The target is an aminoglycoside phosphotransferase from Streptomyces: MNDSAEQAHTADRLWREHRREPFPDSLRHGAFDGTDVWLLEWGMAGSLVRRLDHGGPLDAEDSALLRTGIDGLDRVIPGMGDGAAADYCRRLRRIAALAVGDTPAD

The starting design is a 68-residue minibinder: SENIKIGKLLRDFEDDEEKAEEIMEEIVEKVKKNKEFKPRVIYQLENIAKRDGSEETKELLKKVREIQ

The predicted pose of the binder on its target:
Amino acid sequence: MNDSAEQAHTADRLWREHRREPFPDSLRHGAFDGTDVWLLEWGMAGSLVRRLDHGGPLDAEDSALLRTGIDGLDRVIPGMGDGAAADYCRRLRRIAALAVGDTPAD
Amino acid sequence: SENIKIGKLLRDFEDDEEKAEEIMEEIVEKVKKNKEFKPRVIYQLENIAKRDGSEETKELLKKVREIQ
Repeated sequence: MNDSAEQAHTADRLWREHRREPFPDSLRHGAFDGTDVWLLEWGMAGSLVRRLDHGGPLDAEDSALLRTGIDGLDRVIPGMGDGAAADYCRRLRRIAALAVGDTPAD
Repeated sequence: SENIKIGKLLRDFEDDEEKAEEIMEEIVEKVKKNKEFKPRVIYQLENIAKRDGSEETKELLKKVREIQ
């Protein structure tokens, strides 16, 4: 099994886990450190659905939207500590990174 | 922007039972005008439906799915 197939399998598994989890109540109406996480996820949602539910390719606009969402998540995750809200954001960030094809160097 | 307005309407739809019907009509109208939002709206409504399963959420899902 090549790396692309393993990444697609991982993305599918994480996406299904994400779809089962409710959005954390603590993040719904308050900006965390000036960032509205609900709106970050909303901004990525169309591109994630296209890629992960429909198997469609991402265009340059999709990739930019996902990278913008990742940048926003990277601003808030360090301050969250541990807990359900942080786990939700870390999982979402991982899903977005896999969808855009942004993997760390070996 | 219109993207932000639709996102906030979806959050308000879940939170405000008294205004849910008015918000539903506005969401449907906005998706009809900008069909590019349809998959994103369905995504969020499916998440809301898993959480509370209200009849209003099911009705809105049905209406949005029927938009061509």

The site is largely helical. The target's W38 and W42 offer aromatic surfaces, with charged R19, R28, D36 and E41 around them and a loop running through E21, P22 and F23. The binder meets this surface with helices 1 and 3. All structures and binding outcomes here come from computation, not experiment.

## Variant 1: E14D+E21P

Q: Binder E14, in helix 1, forms a salt bridge with target R28, while binder E21, in helix 2, has no lasting target contact. What does E14D+E21P do?

A: It comes out far ahead in the prediction, and both edits are kept. The shorter D14 retains the bridge, P21 stays off the interface, and binder F37 and I48 now meet target W42 and W38, respectively. The binder may sit differently, but neither edit can be credited alone.

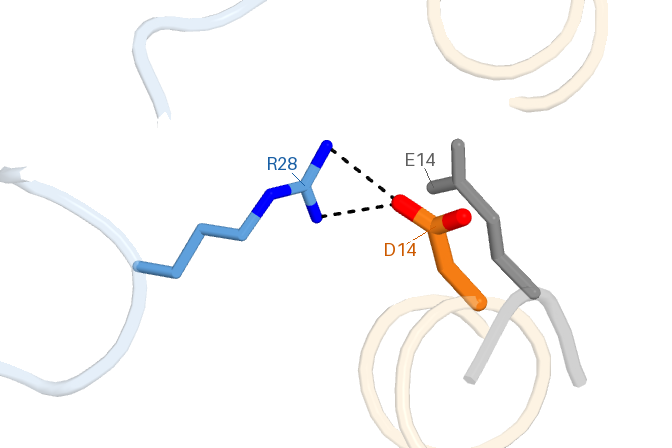
E14D beside target R28, with the old side chain gray, the new one orange and target residues blue. Dashes in these pictures mark polar contacts in a single prediction; the description keeps to bonds found in a majority of the models.

## Variant 2: R11K+K63R

Q: In helix 1, binder R11 pairs with target D36, hydrogen-bonds to the R28 backbone and rests on H29 and W38. Binder K63, in helix 4, lacks a steady target partner. How does R11K+K63R fare?

A: It is expected to reduce affinity and is dropped. K11 keeps those partners except H29, and R63 gains none. Hydrogen bonds lost elsewhere, to target H29 and W38, may explain the decline.

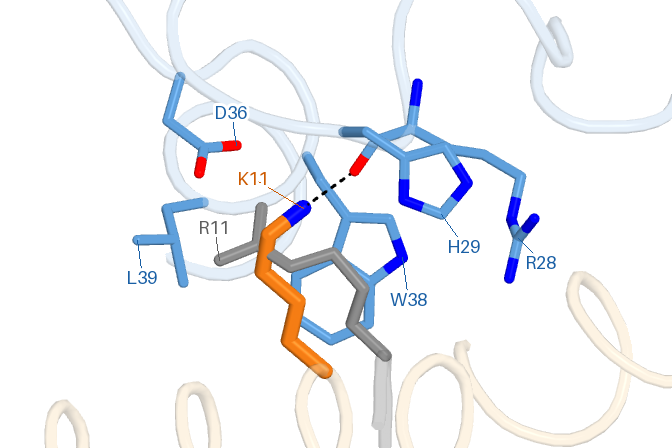
R11K near target R28, H29, D36 and W38.

## Variant 3: D15N+K50R

Q: Binder D15, in helix 1, hydrogen-bonds to target H29. Binder K50, in helix 3, lies against target R19 and R20 and bonds to the R19 backbone. What follows from D15N+K50R?

A: The pair falls far behind in the prediction. N15 bonds to target R28 and R50 adds a bond to the target's E21 backbone, while binder R11 loses its bond to R28. Placing an arginine against two others may be costly, though that edit is not isolated.

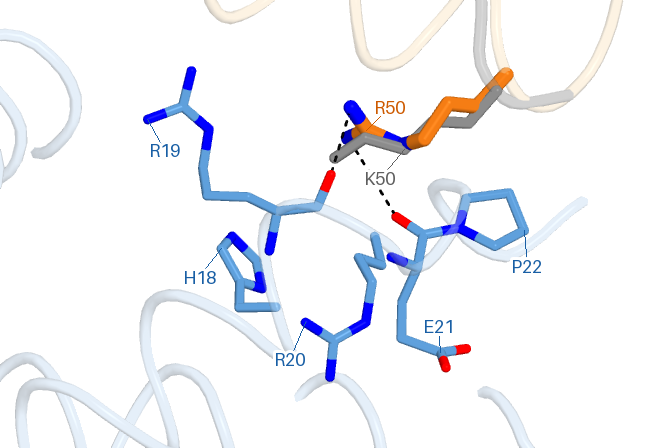
K50R near target R19, R20 and E21.

## Variant 4: R40H

Q: From helix 3, binder R40 covers target W42 and G46 and hydrogen-bonds to the W42 backbone. What happens with R40H?

A: Affinity is expected to drop, so R40 stays. Histidine touches both residues but misses the backbone bond, probably for lack of reach.

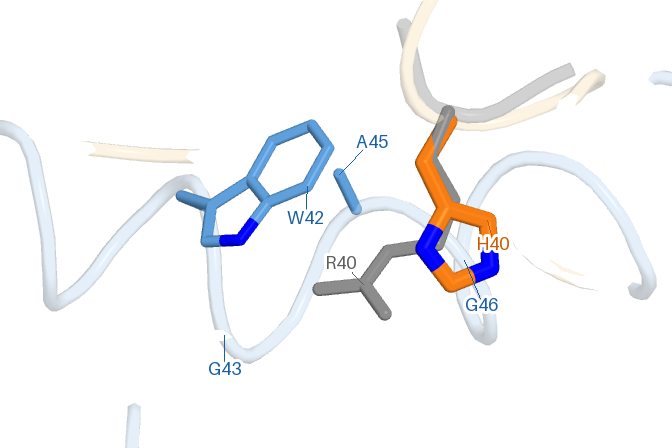
R40H beside target W42 and G46.

## Variant 5: D14N+N47Q

Q: Binder D14 pairs with target R28, and binder N47, in helix 3, bonds to the target's F23 backbone. How does D14N+N47Q compare with the best design so far?

A: It is expected to reduce affinity sharply. Neutral N14 trades the salt bridge for a backbone hydrogen bond, while Q47 bonds to target E21, F23 and Y88. The lost charge, a longer side chain crowding the loop, or both could be responsible.

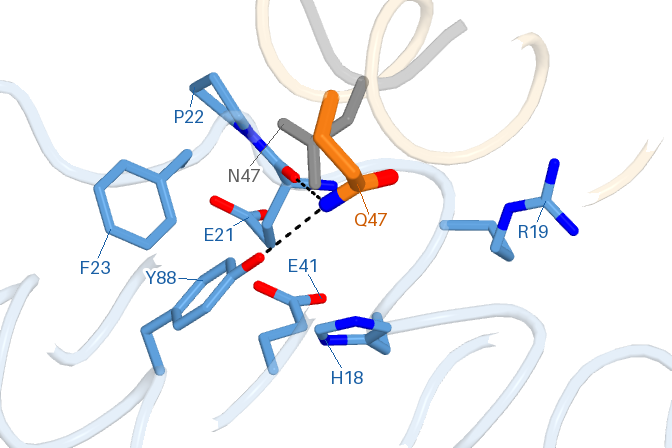
N47Q near target E21, F23 and Y88.

## Variant 6: R40I

Q: Binder R40 still lies over target W42 and G46, bonded to the W42 backbone. What does the hydrophobic edit R40I bring?

A: It comes out behind in the prediction. Isoleucine preserves the packing, but its side chain cannot donate a hydrogen bond. As with histidine, this suggests that arginine's length and polar tip are useful.

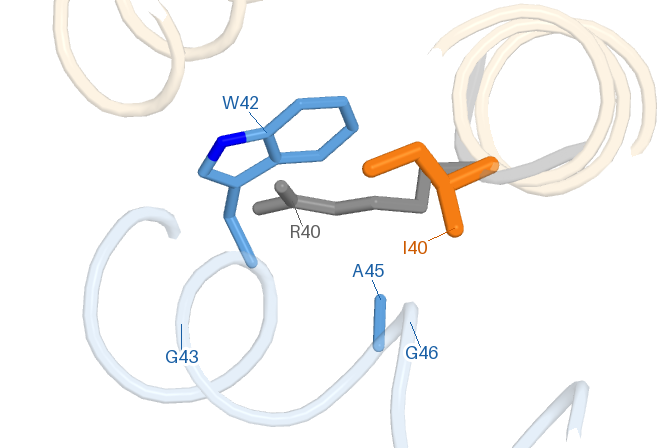
R40I beside target W42 and G46.

## Variant 7: K8Y+N47Y

Q: Binder K8, in helix 1, touches target L39, and binder N47 bonds to the target's F23 backbone. What comes of K8Y+N47Y?

A: A large loss of affinity is expected. Y8 still touches L39, and Y47 spreads over the target loop and Y88, yet binder Y43 loses its bond to target H18 and its packing against E41. The bulky ring at 47 may displace a well-seated neighbour.

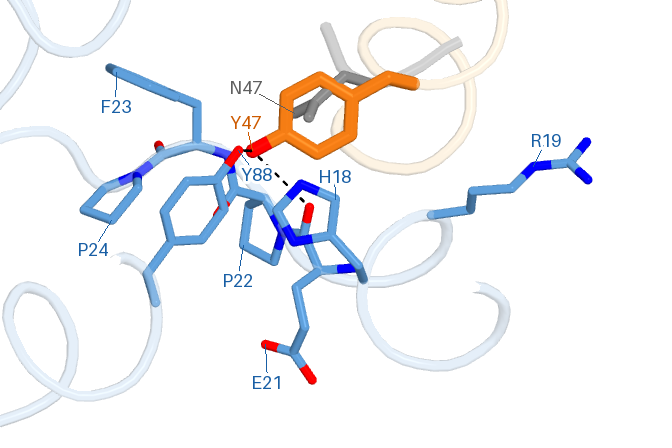
N47Y near target E21, P22, F23 and Y88.

## Variant 8: D15N+Q44K

Q: Binder D15 bonds to target H29, and binder Q44, in helix 3, leans on target W42. Where does D15N+Q44K land?

A: It comes out ahead in the prediction and becomes the best design so far. N15 bonds to target R28, while K44 lies along W38 and forms a salt bridge with E41. That charge pair is a plausible cause, although no variant tests either edit alone.

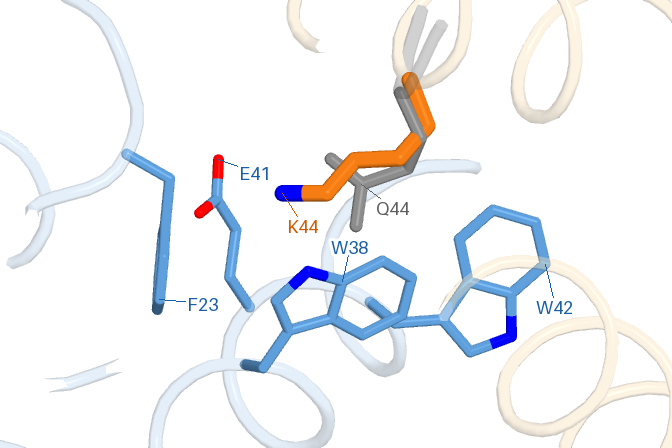
Q44K near target W38, E41 and W42.

## Variant 9: R51A

Q: Binder R51, in helix 3, presses against target R28, bringing two positive charges close. What is the effect of R51A?

A: The edit is expected to reduce affinity. Alanine only grazes target P22, F23 and R28, and binder N15 and N47 lose bonds to R28 and the target's E21 backbone, respectively. Arginine's packing seems to outweigh any repulsion.

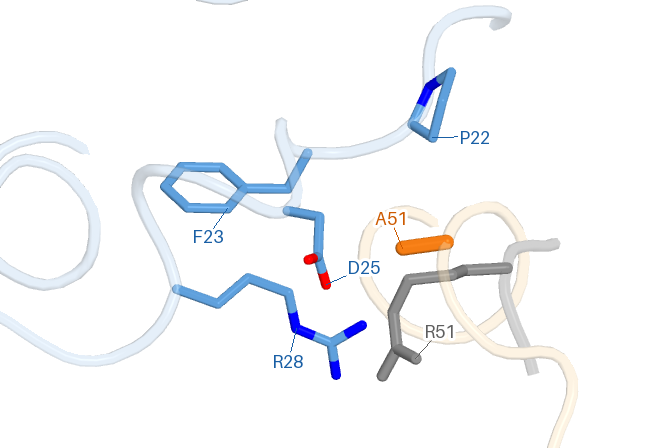
R51A near target P22, F23 and R28.

## Variant 10: R11E+E46F

Q: Binder R11 pairs with target D36 and touches W38 and L39, while binder E46, in helix 3, pairs with target R19. How does R11E+E46F turn out?

A: The prediction puts it far behind. E11 keeps the packing but faces D36 with a like charge, and F46 finds no stable partner. Losing both salt bridges probably hurts, in unknown shares.

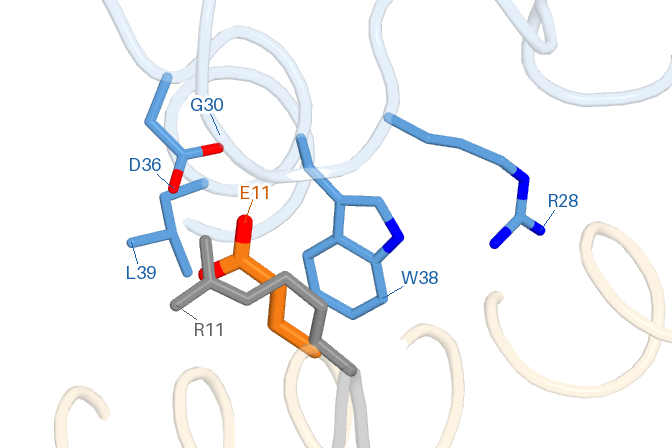
R11E near target D36, W38 and L39.

## Variant 11: N3S

Q: Early in helix 1, binder N3 rests on target W42 and hydrogen-bonds to it through both backbone and side chain. What does N3S do?

A: Predicted affinity is essentially unchanged, and N3 is retained. Serine keeps only the backbone bond, while binder R40 regains a bond to the W42 backbone. The asparagine side chain appears dispensable, or its loss is offset.

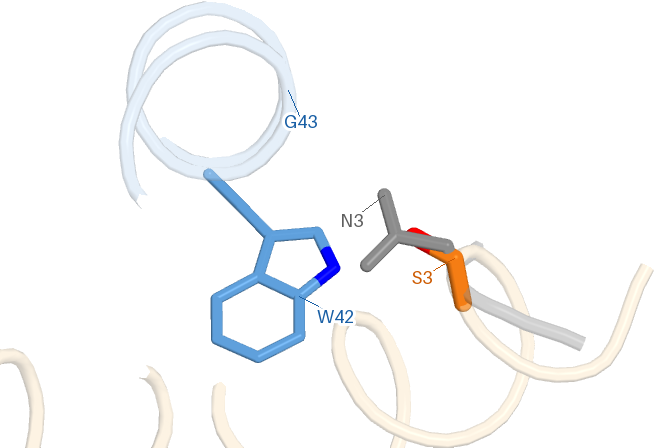
N3S beside target W42 and G43.

## Variant 12: K50L

Q: In the best design so far, binder K50 only brushes target R19. What happens with K50L?

A: It is expected to enhance affinity and is carried forward. Leucine settles against target R20, E21 and P22. It likely supplies nonpolar packing while removing a positive charge from beside the target's arginines.

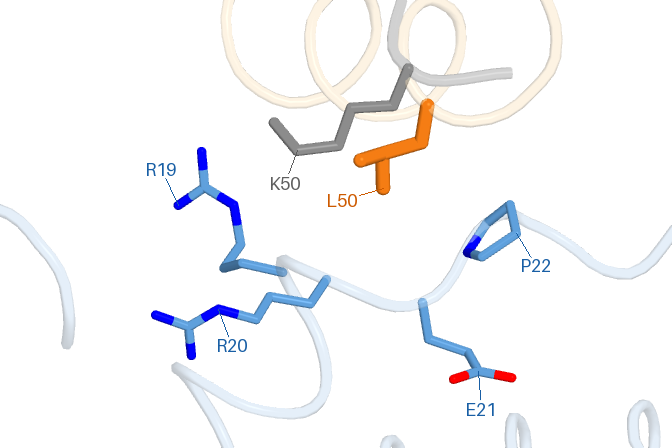
K50L near target R19, R20, E21 and P22.

## Variant 13: K8R+L50H

Q: Binder K8 touches target L39, and binder L50 sits on target R20, E21 and P22. How does K8R+L50H fare?

A: This variant comes out behind in the prediction. R8 leaves L39, and H50 bonds to the target's R19 backbone but gives up E21. The new bond may not repay the packing lost at the two positions.

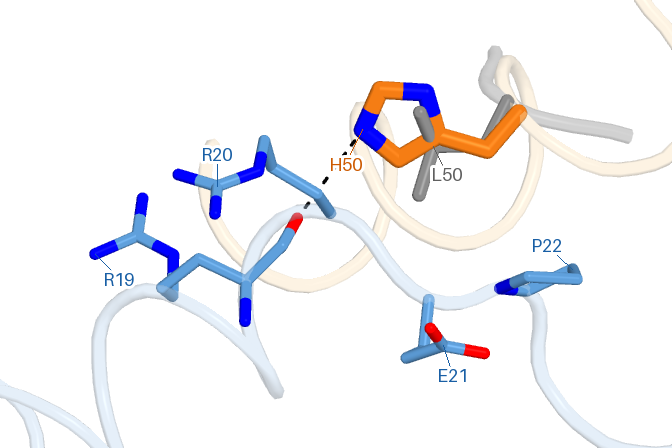
L50H near target R19, R20, E21 and P22.

## Variant 14: N47R

Q: Binder N47 now bonds to the backbones of target E21 and F23 and touches P22. What follows from N47R?

A: It is expected to reduce affinity greatly. Arginine still bonds to the loop but lies against the like-charged target R19. Repulsion may contribute, and so may size, since every larger residue tried here belongs to a variant that trails.

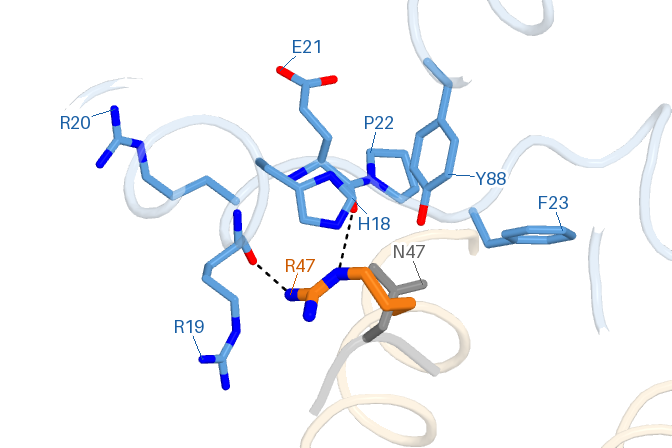
N47R near target R19, E21, P22 and F23.

## Variant 15: R11K

Q: Binder R11 currently pairs with target D36 and lies on W38 and L39. What does R11K do on its own?

A: It comes out ahead in the prediction and is kept. Lysine holds on to D36 and W38, and binder D14 gains a bond to W38, perhaps because there is more room. Variant 2 differs in including K63R and in starting from an R11 that touches target H29, so the edit's value may depend on its surroundings.

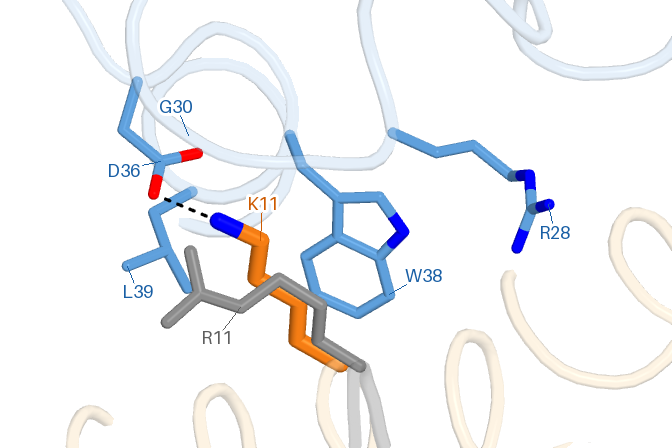
R11K near target D36, W38 and L39.

## Variant 16: K11I

Q: Binder K11 forms a salt bridge with target D36 and rests on W38. What comes of K11I?

A: It lands far behind in the prediction. Isoleucine touches target W38 and L39, but the bridge disappears, as do bonds from binder D14 to W38 and from binder N15 to the target's R28 backbone. Packing apparently cannot replace the charge.

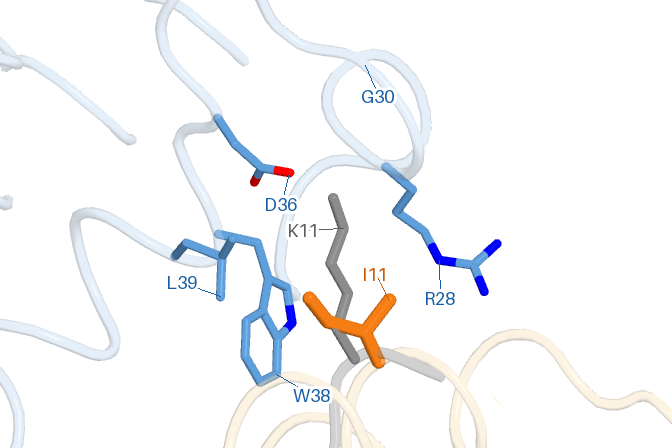
K11I near target D36, W38 and L39.

## What the target wants

The best design overall is variant 15, which carries R11K+E14D+D15N+E21P+Q44K+K50L. It comes out far ahead of the start in the prediction, with a confidently modelled interface.

Its sequence is: SENIKIGKLLKDFDNDEEKAPEIMEEIVEKVKKNKEFKPRVIYKLENIALRDGSEETKELLKKVREIQ

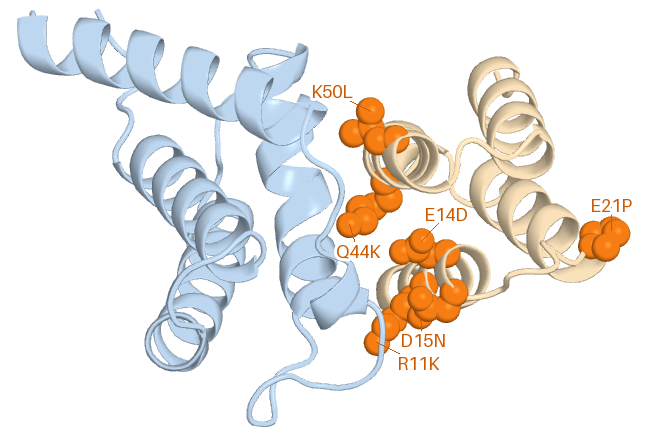
The final complex, with the target pale blue, the binder pale orange and side chains that differ from the start as orange spheres.

The predictions favor a binder that covers the target's two tryptophans and matches the charges around them. Binder I6 and L10 provide nonpolar cover, and Y43 lies among target W15, H18, R19, E41, A45 and V49, though no edit tests these three. The favored salt bridges join binder K11 to target D36, D14 to R28, K44 to E41 and E46 to R19, with the clearest evidence at position 11. Along the target loop, the predictions prefer a compact asparagine at binder position 47 and a nonpolar leucine at 50. They also favor keeping arginine at 40 and 51, while position 3 tolerates serine.

The changes to avoid, by the same predictions, are breaking those salt bridges, enlarging residue 47 and shortening either arginine. Extra hydrogen bonds at one position are a poor guide when contacts elsewhere give way.